A tryptophan at the very end of the target chain marks one edge of the binding site, where several binder side chains gather around its ring. The target is a DUF3224 domain-containing protein from the PVC group, and the binder is an 81-residue minibinder. All structures and outcomes described here are computational predictions, untested by experiment.

Target sequence: MRLTIEAEVTLTGVFMEKDQIILNYEGEIGKYGHVFFNHKLTPSDSQETKGSFTGFARTVLNDGGSIQGTLSGVWKRSGPNFRIHSLDDAIGIEDQNYVEITVDIITKNGSLKLFNLYEHW

Starting binder: MKIEEVTYEDLRKFVEENFDKFPPNLTLFEELLAFWQLFFFENDIEFFDEDDEYSYGYRLLLNLKEAIKELREERRRRRQQ

A model of the two together, with the target as the first chain:
Amino acid sequence: MRLTIEAEVTLTGVFMEKDQIILNYEGEIGKYGHVFFNHKLTPSDSQETKGSFTGFARTVLNDGGSIQGTLSGVWKRSGPNFRIHSLDDAIGIEDQNYVEITVDIITKNGSLKLFNLYEHW
Amino acid sequence: MKIEEVTYEDLRKFVEENFDKFPPNLTLFEELLAFWQLFFFENDIEFFDEDDEYSYGYRLLLNLKEAIKELREERRRRRQQ
């Protein structure tokens, strides 16, 4: 099984709230164009080193179109380094993807690997 | 538990043991997400860096999807009998 897209992503905002960590991103992600997306991370442990998340993505395509997606998954961190494992459902085009992201919330640089998950269900 | 050590049999057993924890009308994608999150946390799954063309996470999800599909089909057959 083969990696479909590999891209660099940049954090555009890190918001530390009492019960959530909110990560906002942008990046050029292959056929999806330039994508703005977020992860609303909810810790599941007292040390806030792991948990679940929900999120949303919106693309800007070169032809002026837009694709939206819902993001959900799990995360872990070691210090400022976050590892994100996401199941993404693209609205209206029936693309479903597994996405791995590593990101450093201090440097705000990250990388993304996208694997197509669409199959006959 | 290390993700590379997860077998298909582990996933099949997990799905069987936890099938009743979720609403019955979920789509396959919703069900996959639910089982995946539960499996990840209950087993404290540990990821580590792999070769760039191989993903244990992706393989786990594909296998979990198949285990869910097998159980759905098995239960459908029982109802038709």

Residues belong to the binder unless identified as the target's. The terminal tryptophan, target W121, adjoins a surface made largely of strands. Binder helix 2 lays F29, L33, W36, F40 and F41 across this surface, covering target L87 and V74. The following loop meets target K50, K76 and R83, while helix 3 sets Y58 and L61 against target Y98. Each mutant is made from, and compared with, the best design so far: the incumbent.

## Mutant 1

D44→E/F48→L/L62→E comes out behind in the prediction. In the loop, D44 forms salt bridges with target K50 and K76, whereas the longer glutamate holds neither. L48 gains a backbone hydrogen bond to target R83, and position 62 stays peripheral. The lost bridges are a plausible cause, though no mutation is isolated.

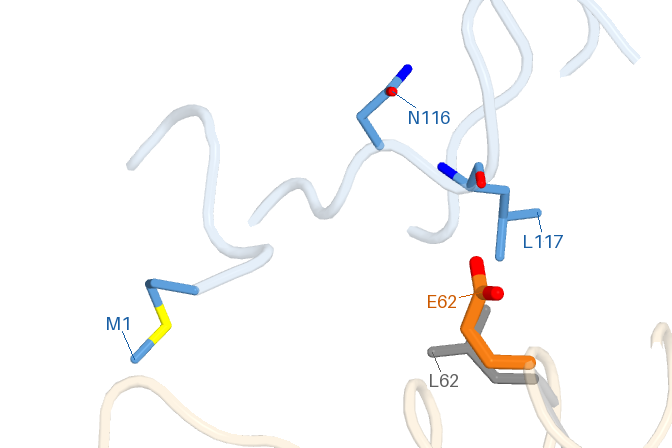
L62→E near target M1, N116 and L117, with the old side chain gray, the new one orange and target residues blue. These views use one predicted model apiece and draw its polar contacts as dashes; the text counts only contacts that most of the models share.

## Mutant 2

F29→Y/Y58→R/L61→Y is predicted to be very harmful, and the binder can no longer be placed reliably. The original residues cover target L87, Y98, F115 and W121 between them. Adding a hydroxyl, a charge and a bulkier ring together may overtax this largely nonpolar surface.

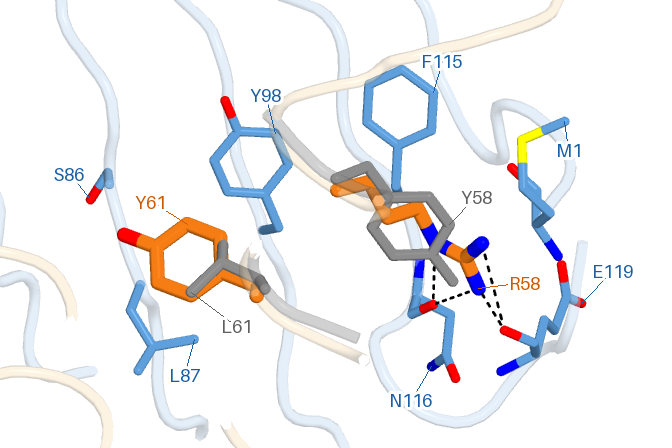
Y58→R/L61→Y with target residues including L87, Y98 and F115.

## Mutant 3

With F29→V/K69→G, the design falls behind in the prediction. F29 spans target L87, D89, Q96 and W121, of which valine reaches only Q96. Glycine gives up the hydrogen bond from helix 3 to the backbone of target H120, and L28 loses target W121. Both mutations probably loosen this end of the interface.

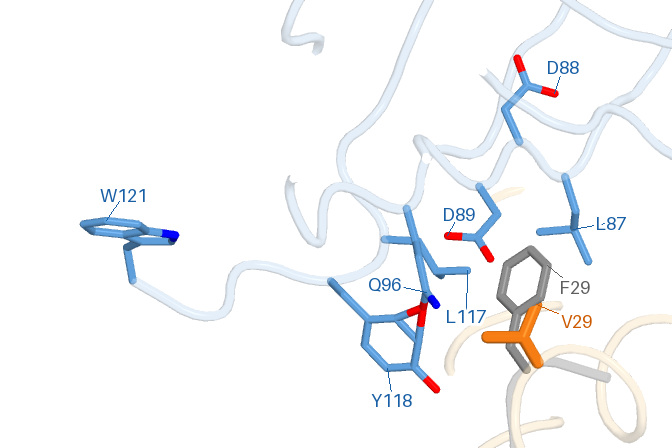
F29→V with target residues including L87, D89, Q96 and W121.

## Mutant 4

E46→D/F47→H/L61→D comes out far behind in the prediction. No dependable binding arrangement emerges. In the incumbent, E46 only grazes target K76, F47 rests on target H85, and L61 lies against target L87 and Y98. Burying a carboxylate at 61 could be costly, although the loop mutations may contribute.

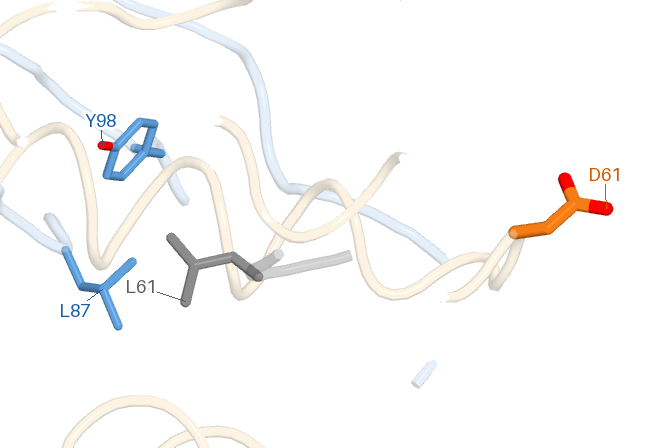
L61→D, overlaid on the incumbent's pose, beside target L87 and Y98.

## Mutant 5

Y58→V alone is predicted to be harmful. Valine still touches target M1, Y98 and F115, but loses target L117 and the hydrogen bond to the backbone of target N116. The salt bridge from D49 to target R83 also disappears. Tyrosine's long ring and polar tip appear to fit this site better.

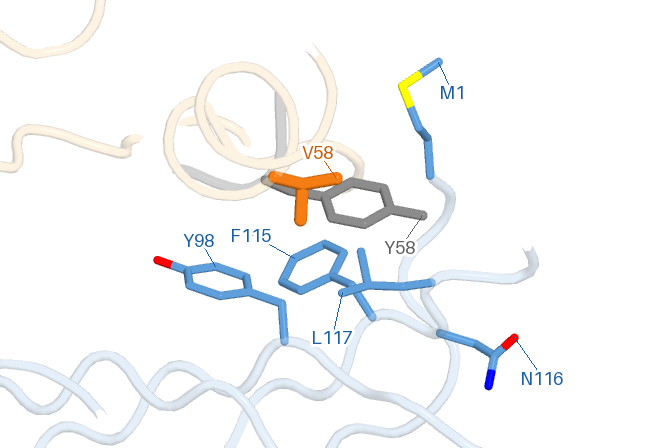
Y58→V among target M1, Y98, F115, N116 and L117.

## Mutant 6

F48→P comes out ahead in the prediction and is carried forward. Phenylalanine merely brushes target R83, whereas proline's backbone forms a hydrogen bond to it. Neighbouring F47 now leans on the same arginine, while D49 loses its salt bridge there. Proline restricts backbone rotation and may hold the loop in a suitable shape.

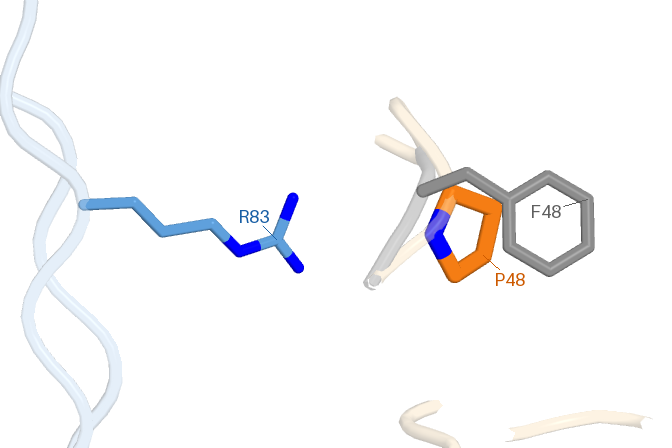
F48→P beside target R83.

## Mutant 7

The prediction puts Y58→L/K65→I behind the new incumbent. Leucine retains target Y98 and F115 but loses the bond to target N116. Isoleucine keeps target W121 but leaves target H120. Although W36 gains contacts, the loop loses the D44 bridge to target K76 and the F47 contact with target R83. Either mutation could be responsible.

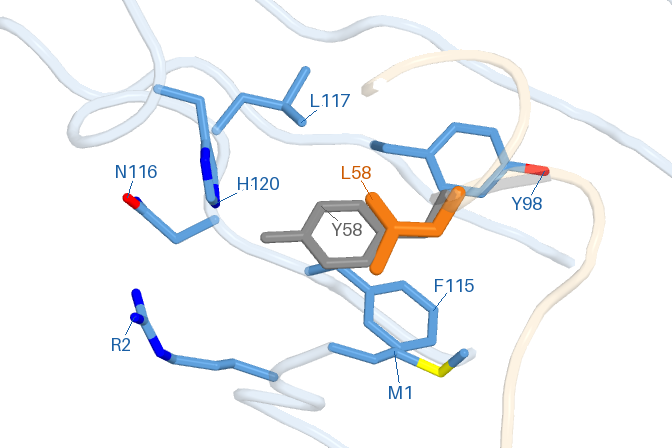
Y58→L with target residues including Y98, F115, N116 and H120.

## Mutant 8

F40→Y/D49→E/Y58→L is predicted to be harmful. Either ring at 40 sits on target V74 and K76, and neither acid at 49 has a lasting partner. The clearest change is at 58, which trades target R2, N116 and L117 for target M1, making leucine the likeliest cause.

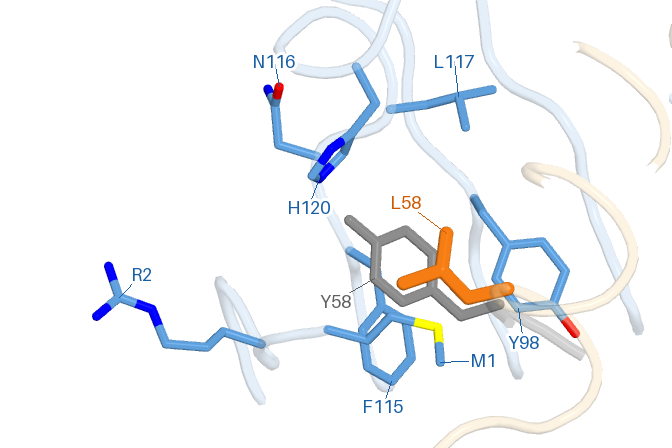
Y58→L with target residues including M1, R2, N116 and L117.

## Mutant 9

L61→I/L71→E moves ahead in the prediction and becomes the incumbent. Both mutations lie in helix 3. Isoleucine preserves the contacts with target L87 and Y98 and adds target L117, suggesting that its branching suits this hydrophobic patch. Position 71 does not engage the target before or after, but an indirect contribution from glutamate remains possible.

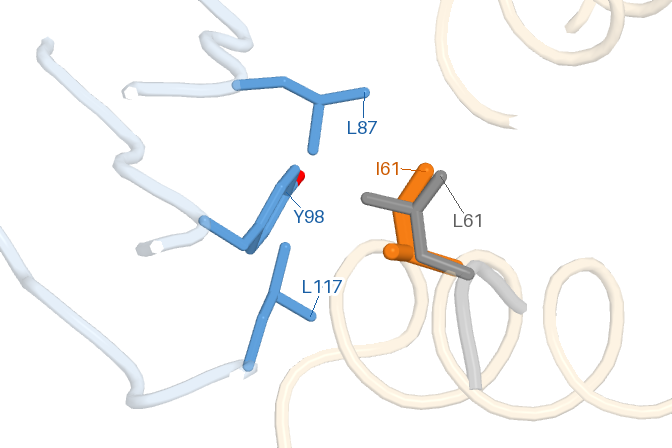
L61→I against target L87, Y98 and L117.

## Mutant 10

Y58→L, now on its own, comes out behind in the prediction. Leucine stays on target Y98 and F115 but loses target R2, L117 and the N116 hydrogen bond. Hydrophobicity alone seems insufficient here, which may also explain mutants 7 and 8.

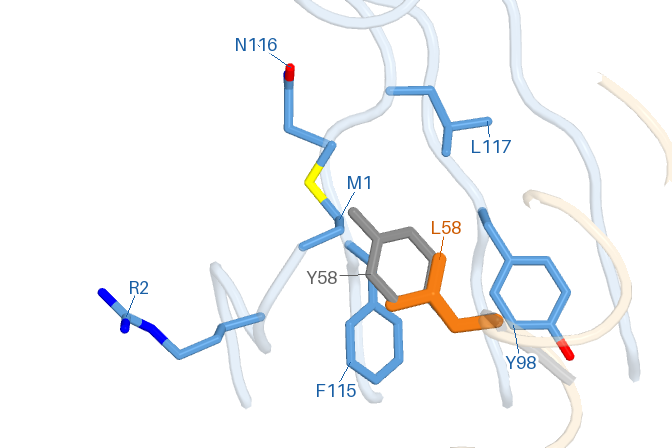
Y58→L with target residues including R2, Y98, F115 and N116.

## Mutant 11

K65→I is predicted to be harmless but brings no clear gain, so the incumbent stands. Lysine's hydrogen bond to the backbone of target L117 gives way to nonpolar contact with target W121, which K69 now also engages. The gains and loss appear to cancel.

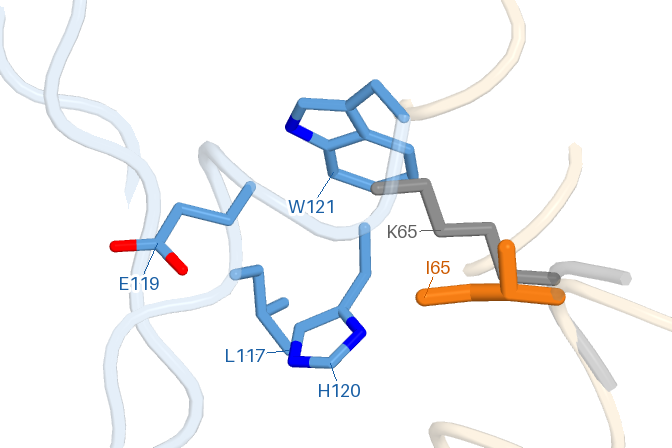
K65→I near target L117, E119, H120 and W121.

## Mutant 12

N25→G comes out about level in the prediction and is not retained. Neither residue at this loop position makes lasting contact with the target, consistent with the neutral result. Y58 picks up target M1 without evident benefit.

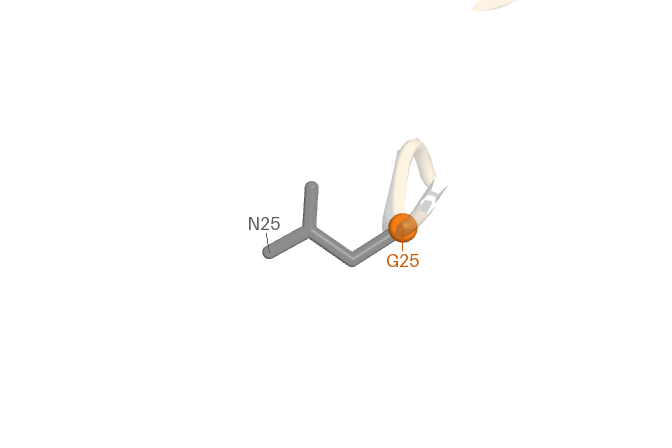
N25→G, with no target residue close enough to draw.

## Mutant 13

Y58→E is predicted to be harmful. Glutamate touches target M1, Y98 and F115 but loses target R2, N116 and L117, while W36 parts from target L87. Like valine and leucine, it probably cannot replace the tyrosine ring, and its charge may be an added burden among nonpolar neighbours.

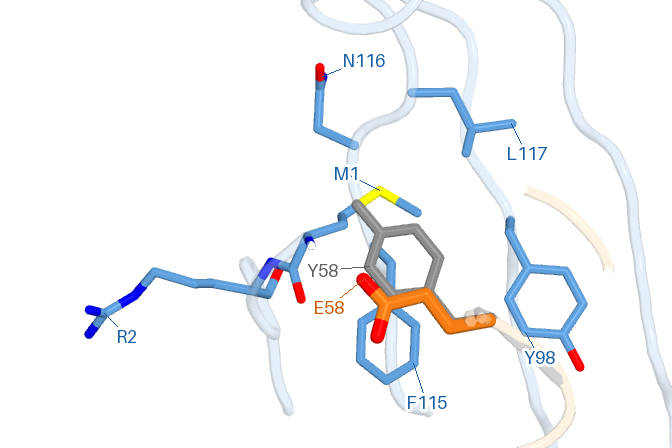
Y58→E with target residues including M1, Y98 and F115.

## Mutant 14

L28→M falls far behind in the prediction, leaving the binder's placement uncertain. In the incumbent, this helix 2 leucine has no persistent target partner, so the contacts do not explain the result.

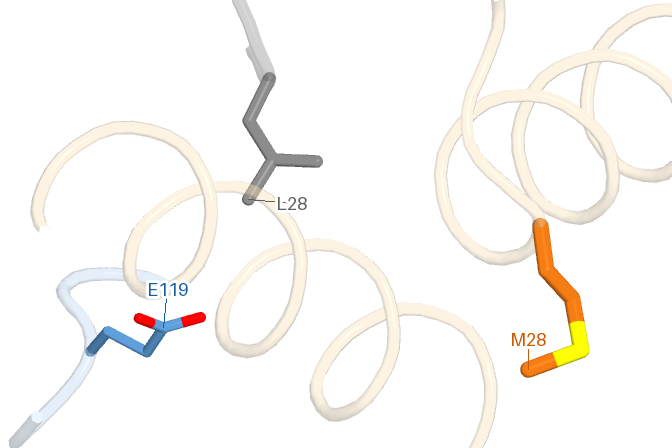
L28→M, overlaid on the incumbent's pose, near target E119.

## Mutant 15

The pair W36→L/Y58→L comes out behind in the prediction. W36 covers target V74, H85 and L87, of which leucine keeps only L87, and position 58 again loses its bond to target N116. New contacts appear elsewhere, including a backbone hydrogen bond from D52 to target K113, but D51 approaches the like-charged target E6. The binder may be settling into a poorer fit.

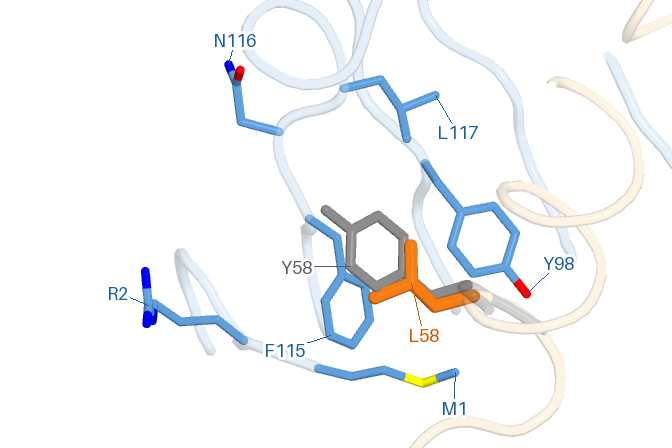
Y58→L with target residues including Y98, F115, N116 and L117.

## Mutant 16

W36→L/F41→H/K65→I is predicted to be helpful, and all three mutations pass into the incumbent. L36 lies on target V74 and L87. H41 exchanges phenylalanine's contacts with target G51, S52 and V74 for a backbone hydrogen bond to target K50. F40 also bonds to that lysine through its backbone and shifts from target K76 to H85, while I65 and K69 meet target W121.

Smaller side chains may let helix 2 reseat. K65→I was neutral alone, which points to the other mutations or to the combination. Y58 loses target N116 and L117 here, so those particular contacts are apparently dispensable in this arrangement.

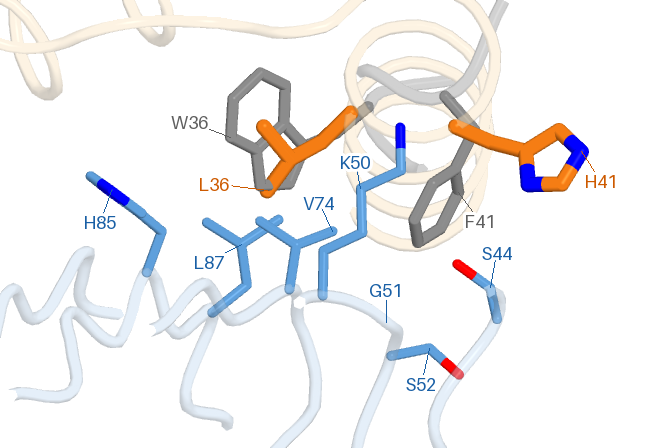
W36→L/F41→H with target residues including K50, V74, H85 and L87.

## Mutant 17

The prediction places L33→F/L62→Q behind the incumbent. F33 adds target G73 to its contacts with target S72 and L87, but Q37 loses its hydrogen bond to that glycine's backbone, perhaps through crowding. The polar Q62 keeps target H120 and loses target M1. In the loop, E50 gains a salt bridge with target R83 but nears the like charge of target E100.

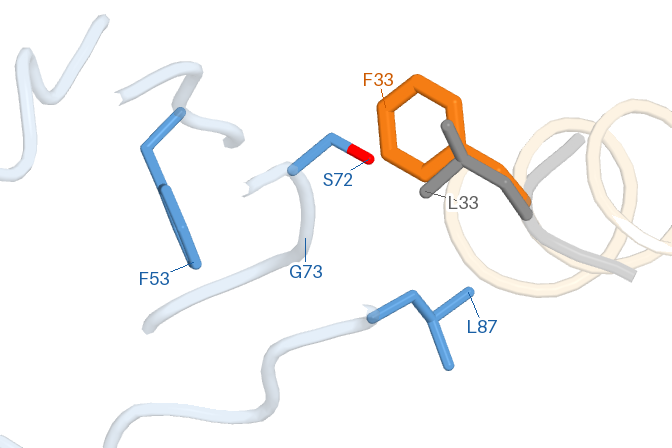
L33→F beside target F53, S72, G73 and L87.

## Mutant 18

F29→I/Q37→T/K69→M is predicted to be harmful. Isoleucine loses target D88 and D89, and the shorter threonine no longer bonds to target G73. Methionine lacks the amino group through which lysine bonds to the backbone of target H120 and W121. Each loss could contribute.

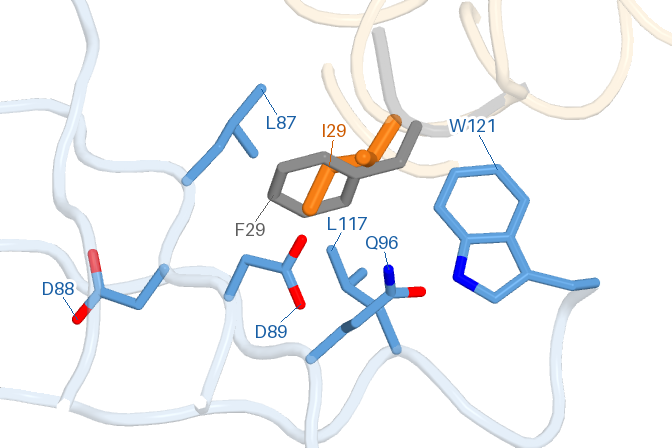
F29→I with target residues including L87, D88, D89 and W121.

## What the target wants from a binder

The best design overall is mutant 16, which carries W36→L/F41→H/F48→P/L61→I/K65→I/L71→E and comes out far ahead of the start, with a confidently predicted interface.

Final binder: MKIEEVTYEDLRKFVEENFDKFPPNLTLFEELLAFLQLFFHENDIEFPDEDDEYSYGYRLILNLIEAIKEEREERRRRRQQ

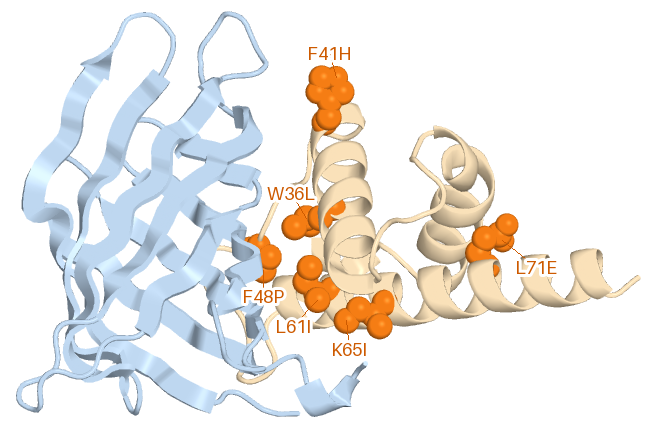
The final complex, with the target pale blue, the binder pale orange and side chains that differ from the start as orange spheres.

The predictions favor a hydrophobic face built around two aromatic residues: F29, spanning target L87 to W121, and Y58, which rests on target M1, Y98 and F115 and, in the final design, hydrogen-bonds to target H120. The case for tyrosine is firmer because it rests on single mutations. Around these rings, medium-sized aliphatic residues fit well: L33 and L36 on target L87, I61 on target Y98 and I65 on target W121. F40 extends the face over target V74 and H85.

At the margins, the favored designs keep polar side chains of suitable reach: Q37 for the backbone of target G73, D44 for target K76, and K69 for the target's terminal backbone. Proline is favored at 48, beside target R83, and the backbone at 40 and 41 engages target K50.

The predictions argue against replacing Y58 with aliphatic or charged residues and, for unexplained reasons, against methionine at 28. Combined mutants also warn, less directly, against shrinking F29, enlarging L33, lengthening D44, or placing a charge or a large ring at 61.